# Substitutions in a minibinder against TusC

The target was sulfurtransferase complex subunit TusC.

Target sequence: MVNSIVIICEDSPFGKNSAVESIRMGTGLLAIGDIDNCKVVFLQDAIYFLSKNLDPGVLNVKPFTNIMRLIELSGIEIYVHDDALRAAGMEESDLIQMDNIQVVDIKKISEIILEADMNFKY

Starting 66-residue minibinder: RKEKERELREELEMAEFSAETFSEELSDVLSGQIEFNGSLAAFKRFVEKAKELAEEAKQKVEDFLN

In silico complex, binder last:
């Protein structure tokens, strides 16, 4: 029985749909309701997707009128790699502010991935 | 009433898109285009469940209109 799933996103949101697809995949799996949890981990350049200053045009997909609203309403757990933020010159305060978004270190990310029954890497 | 219909149609649109998306992701996993670790049989069951949910959402719209 699959109880926990992690979705790993490493690709930049600029010119690619990887981050949006990661969120849609994760929220879709969570909505099916046969699992205990689904987590999305943002690594490397993917962390830009969660910046306060990201151009809303990346999010202008008709079926999902607001991907950020989907994140908030679904309550999906999102983890952002602290070293990726540092490499980008960003701080936690530069990210959109939601209760379900956490900045964590590589040790926590490793735990999340190792504990998961299933993972997808975008 | 119009607002409720819009909500149900948005739910249907999302469910159908999710079912199509999961089917495409399964194809990408099988072809090696995305990395996957876990039970493929379990993932296939998620794909089938997504299709069931899309049919249920379609039925909700039809029931509301009739």
């Amino acid at each position: 029985m699959v109880n926990s799933i992690v979705i790993i996103c490493e690709d930049s949101p600029f010119g690619k749909n990887s981050a949006v697809e990661s969120i849609r995949m994760g929220t879709g799996l969570l909505a099916i309701g046969d699992i205990d949890n689904c987590k999305v981990v943002f690594l490397q350049d993917a962390i830009y997707f969660l910046s306060k200053n990201l151009d809303p045009g990346v999010l202008n997909v008709k079926p999902f009128t607001n991907i950020m609203r989907l994140i908030e309403l679904s309550g999906i757990e999102i983890y952002v790699h602290d070293d990726a933020l540092r490499a980008a010159g960003m701080e936690e305060s530069d990210l959109i502010q939601m209760d379900n978004i956490q900045v964590v270190d590589i040790k926590k990310i490793s735990e999340i991935i190792l504990e998961a029954d299933m993972n997808f890497k975008y | 009433r119009k607002e409720k219909e819009r909500e149900l149609r948005e739910e249907l649109e999302m469910a159908e898109f999710s079912a199509e998306t999961f089917s495409e992701e399964l194809s990408d996993v099988l072809s090696g285009q995305i990395e996957f670790n876990g039970s493929l049989a379990a993932f296939k069951r998620f794909v089938e469940k997504a299709k069931e949910l899309a049919e249920e959402a379609k039925q909700k719209v039809e029931d509301f209109l009739n």

All structures and outcomes described here were predicted by computation, and none was measured experimentally.

## The two helices and the strand

Step 1 made F17V/T21V/F46H, changing two positions in the binder's first helix and one in its second. The starting design had no reliable placement on TusC, so the old residues had no assignable contacts. The variant ranked lower and was set aside. It too lacked a reliable placement, leaving the result unexplained.

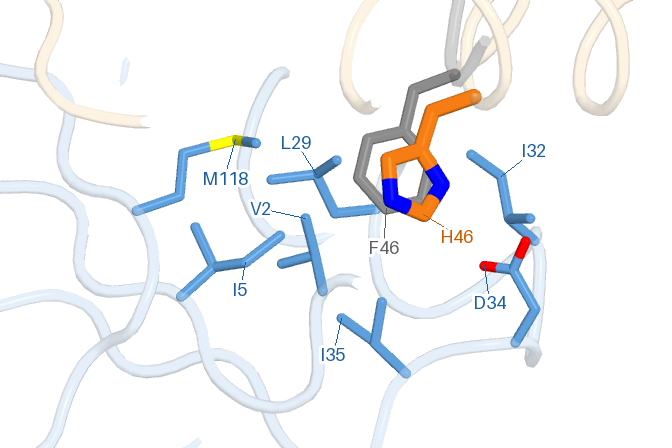
F46H is shown with target V2, I5, L29, I32, D34, I35 and M118 (in close-ups, the old side chain is gray, the new one orange and target residues blue). The close-ups each come from a single predicted structure, whose polar contacts are dashed; the text goes by what most predictions agree on, which may be fewer bonds.

Step 2, N37A/K49A, shortened polar side chains in the strand and second helix, neither with known partners. The result was inferior to the start by the score, and its binding mode remained uncertain.

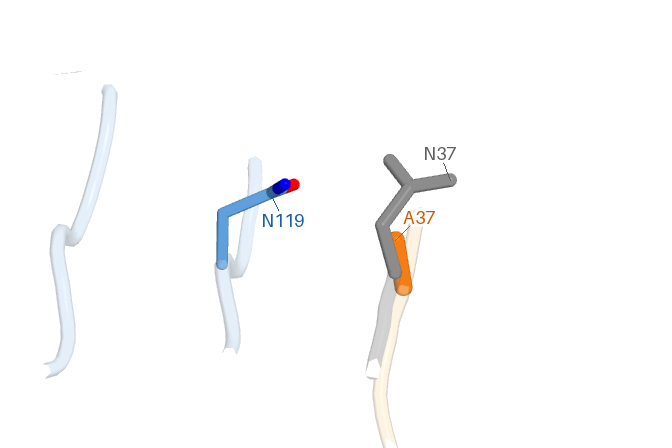
N37A is shown beside target N119.

Step 3 put a charge on the strand with F36K, replacing a ring whose contacts were undefined. This was predicted to be deleterious, with no dependable structure to show why. The start remained the best design so far.

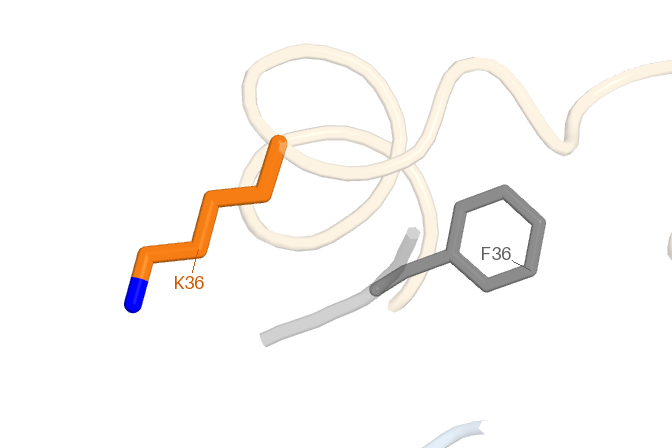
F36K is shown with the old binder superimposed on the new pose and no target residue near enough to draw.

Step 4 introduced F22L/E24K in the first helix, again at positions without established contacts. The variant ranked far higher, and both substitutions were carried forward. Binder L22 lay against target M25, G28, L29 and I32, while K24 formed a salt bridge with target E21. Leucine may have fitted this helical surface better than a bulky ring, and lysine may have turned repulsion into attraction, but their contributions were not separated.

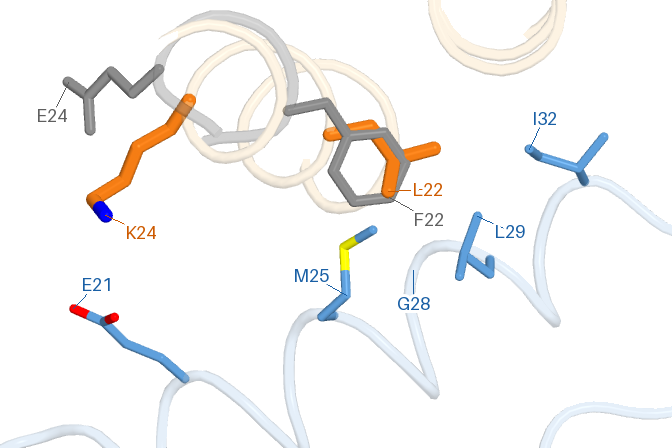
F22L/E24K is shown with target E21, M25, G28, L29 and I32.

## Around the target strand

Step 5 combined T21Q/F36L/F43L. Binder T21 had touched target R24, while F36 and the second helix's F43 shared target M118 and F120, with F43 also reaching target M25. Predicted binding was far worse, and the variant was dropped. It lost its defined placement, and no single substitution could be blamed.

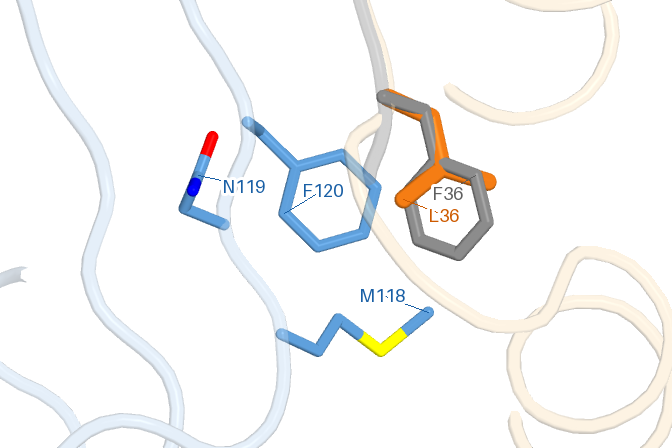
F36L, one of the three substitutions, is shown with target M118, N119 and F120.

Step 6 made F36L alone, replacing the ring that rested on target M118 and F120. It ranked higher and became the best design so far. Leucine kept both partners, and binder I34, F46 and A50 gained contacts with target F120, L29 and I32, respectively, although L22 lost target M25 and F46 lost target M118. The smaller side chain probably let its neighbors settle differently. The decline in step 5 therefore pointed toward T21Q, F43L or both.

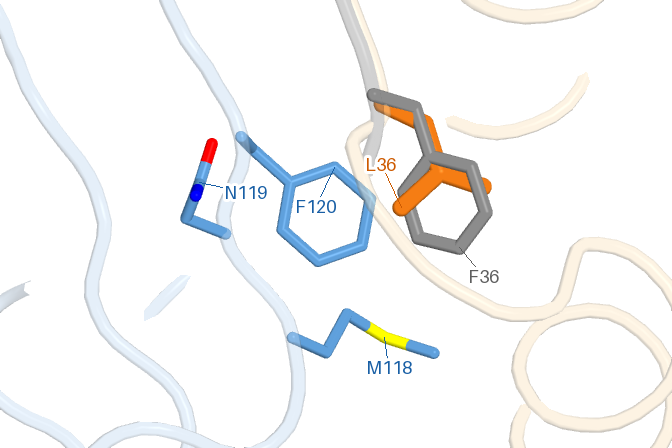
F36L is shown with target M118, N119 and F120.

In step 7, L36M/F43D changed both residues that shared target M118 and F120, with F43 also touching target M25. The pair was far inferior by the score and was not kept. No reliable complex emerged, plausibly because burying aspartate against nonpolar side chains is costly, though the methionine may have contributed.

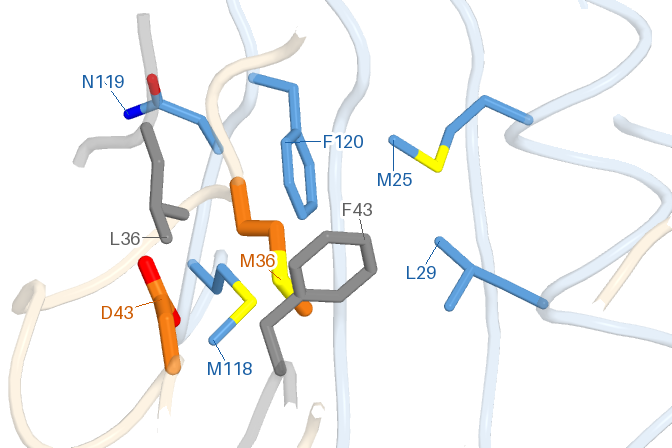
L36M/F43D is overlaid on the earlier pose with target M25, L29, M118, N119 and F120.

Step 8 made E13Q/I34E. Binder E13, in the first helix, had no persistent partner, whereas I34, in the loop before the strand, lay against target F120 and Y122. The variant ranked far lower and was discarded. Its position on TusC became uncertain, perhaps because a carboxylate suited those aromatic rings poorly.

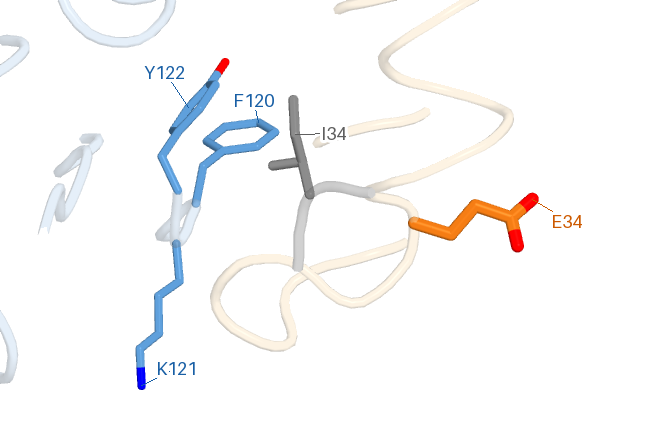
I34E is overlaid on the earlier pose with target F120, K121 and Y122.

## The helical contacts and the loop

Step 9, S18N, altered a first-helix serine that touched target G28 and hydrogen-bonded to its backbone. The change was predicted to be roughly neutral and was not adopted. Asparagine preserved both interactions, which may explain the tolerance, while contacts elsewhere were both gained and lost.

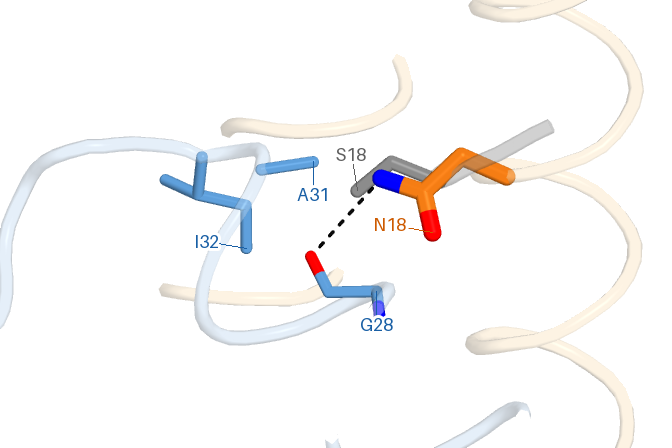
S18N is shown with target G28, A31 and I32.

Step 10, F46W, enlarged a ring seated among target V2, L29, I32 and I35. This variant was predicted to bind far worse, so phenylalanine stayed. Tryptophan reached target I5 but gave up L29, while binder F43 lost target M118 and A50 lost target I32. The larger ring probably displaced the second helix.

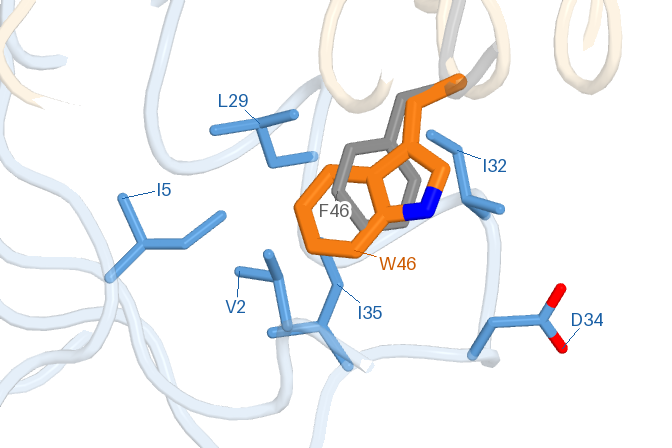
F46W is shown with target V2, I5, L29, I32, D34 and I35.

In step 11, I34R replaced the loop residue lying on target F120 and Y122. It ranked lower and was set aside. Arginine kept target Y122, formed a salt bridge with target E21 and hydrogen-bonded to the backbone of target K121, but no longer touched target F120. Binder F46 and A50 also lost target L29 and I32, respectively. The new polar interactions apparently did not repay the lost nonpolar packing.

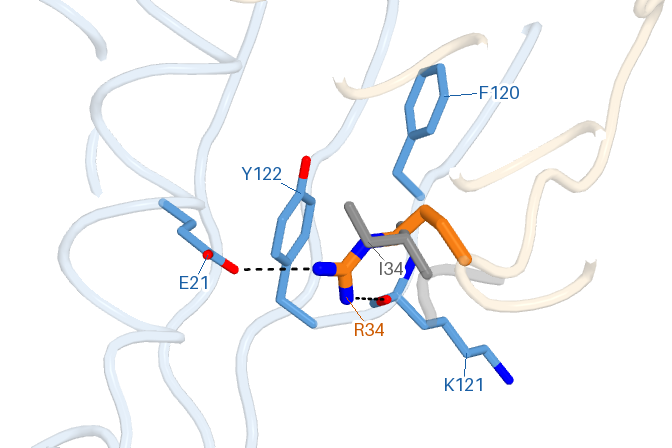
I34R is shown with target E21, F120, K121 and Y122.

Step 12 made Q33K at the adjacent loop position, which had no lasting contact with TusC. The ranking was essentially unchanged, and glutamine was retained. Lysine found no partner either, suggesting that this side chain contributed little to the interface.

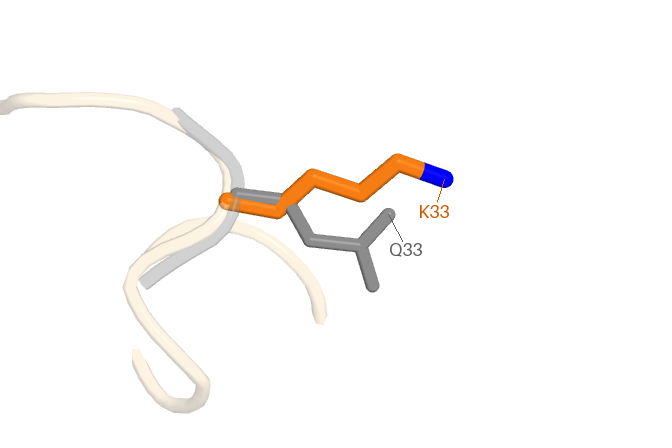
Q33K is shown with no target residue near enough to draw.

Step 13 combined F17L/T21I/F46Y. Binder F17 had touched target R24, T27 and L70, T21 had hydrogen-bonded to target R24, and F46 had sat among target V2, L29, I32 and I35. The set was predicted to be strongly deleterious and was dropped. L17 made no consistent contact, I21 touched target R24 without the hydrogen bond, and Y46 lost target V2. Any of these losses could have mattered, as could placing a hydroxyl in nonpolar surroundings.

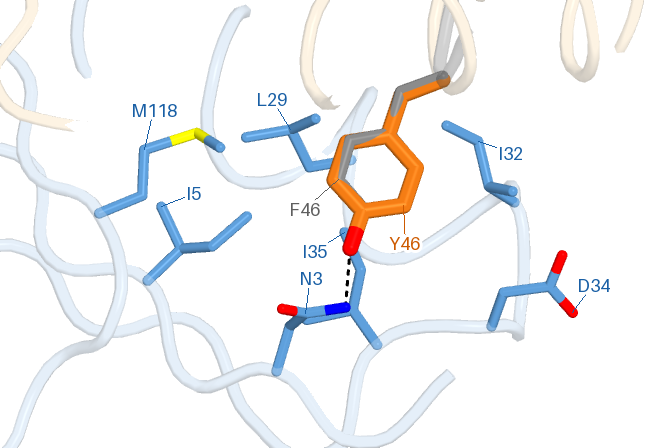
F46Y is shown with target N3, I5, L29, I32, D34, I35 and M118.

Step 14 made R1S/S18N/L53M. The binder's terminal R1 had no regular partner, S18 bonded to the backbone of target G28, and L53, in the second helix, touched target I32. The variant was superior by the score and became the best design so far. S1 stayed free, and N18 and M53 kept the same partners. Among other shifts, binder L22 exchanged target L29 for M25, F46 gained target I5, and F17 lost target T27 and L70. Since S18N alone had been neutral, the gain probably involved the other substitutions, but the contacts did not clearly explain it.

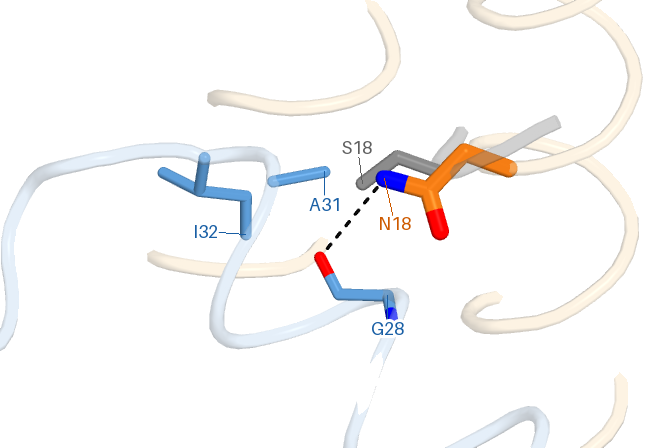
S18N, one of the three substitutions, is shown with target G28, A31 and I32.

Step 15, L22V/K49A, shortened L22, which touched target M25 and G28, and K49, which lay against target I32. The pair ranked far lower and was not kept. V22 only grazed target M25, A49 only grazed target I32 and D34, and binder N18 lost its hydrogen bond to target G28. One or both side chains were probably too short to fill the interface.

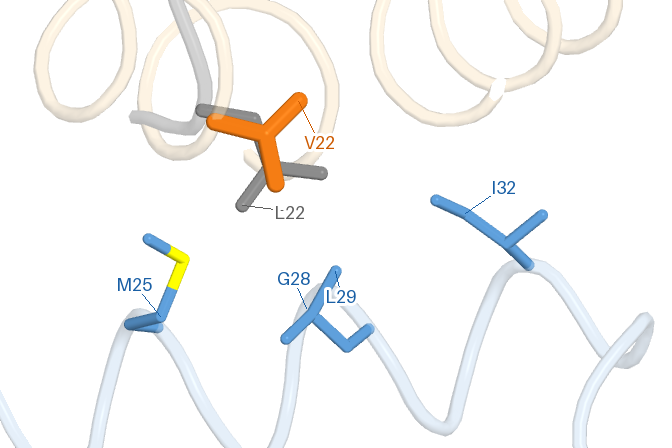
L22V is shown with target M25, G28, L29 and I32.

## The strand pairing and its neighbors

Step 16 introduced E10Q/E13L/F43R. Neither first-helix glutamate had a stable partner, while F43 contacted target M25, L29 and F120. Predicted binding was far worse, and the variant was discarded. It could not be placed reliably, which, as in step 7, suggested that this nonpolar patch tolerated charge poorly.

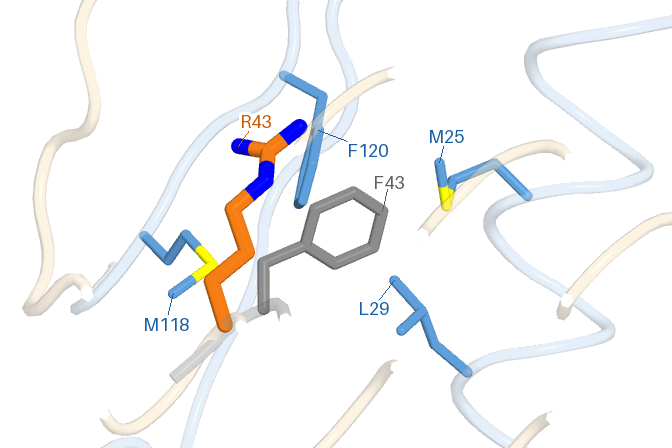
F43R is shown with target M25, L29, M118 and F120.

Step 17, E13N/L36I, changed an unengaged glutamate and the leucine on target M118 and F120. It ranked about level with the best design so far, which stayed in place. N13 remained free, I36 kept both partners, and binder E35 gained packing against target K121. An aliphatic side chain of equal size apparently served as well.

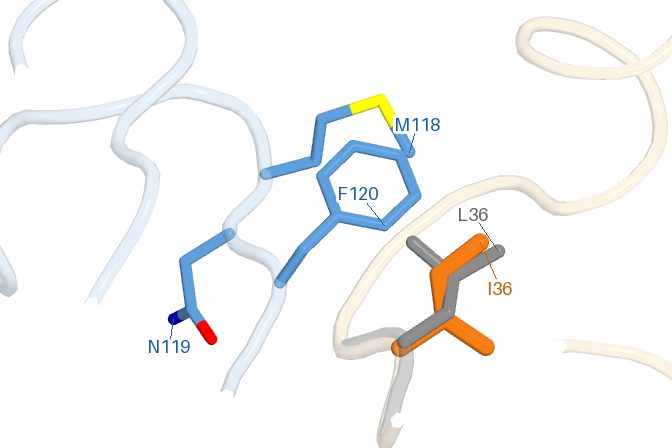
L36I is shown with target M118, N119 and F120.

Step 18 made N37Y/G38N/K49H. Binder N37 had paired backbone to backbone with target N119 and made a further hydrogen bond to it, the loop residue G38 had brushed target D117 and M118, and K49 had touched target I32. The variant was far inferior by the score and was dropped. No dependable complex remained. Disturbed strand pairing or loss of glycine's flexibility could have been responsible, although K49H could not be excluded.

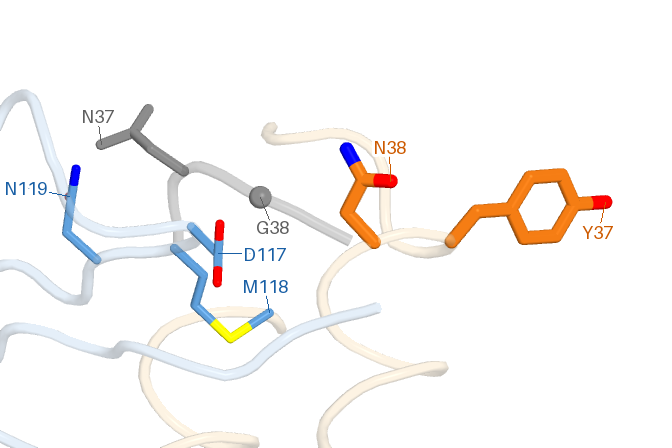
N37Y/G38N is overlaid on the earlier pose with target D117, M118 and N119.

## The whole interface

The best design overall came from step 14, carried R1S/S18N/F22L/E24K/F36L/L53M, and ranked far higher than the start, with a confidently predicted interface.

Final sequence: SKEKERELREELEMAEFNAETLSKELSDVLSGQIELNGSLAAFKRFVEKAKEMAEEAKQKVEDFLN

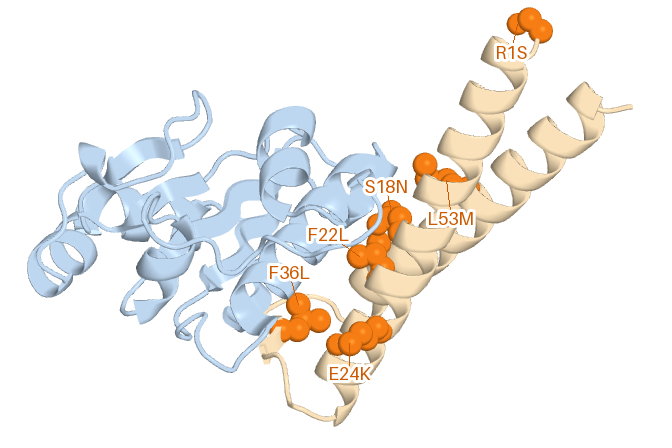
The final complex is shown with the target pale blue, the binder pale orange and side chains differing from the start as orange spheres.

The predictions favored nonpolar side chains of closely matched size: leucine at binder position 22 against target M25 and G28, isoleucine at 34 against target F120 and Y122, and leucine or isoleucine at 36 against target M118 and F120. Phenylalanine was preferred at 43, over target M25, L29 and F120, and at 46, among target V2, I5, L29, I32 and I35. Binder K49, A50 and M53 covered target I32.

Around this core, the favored design paired the backbones of binder E35 and N37 with target K121 and N119. It also placed K24 opposite target E21, F17 and T21 against target R24, and a small hydrogen-bonding residue at 18 beside target G28.

The predictions disfavored charge at binder positions 34, 36 and 43, a larger or more polar ring at 46, and shortening of L22 or K49. The evidence for positions 22, 43 and 49, and for polar rings at 46, came only from combined substitutions and was therefore less certain.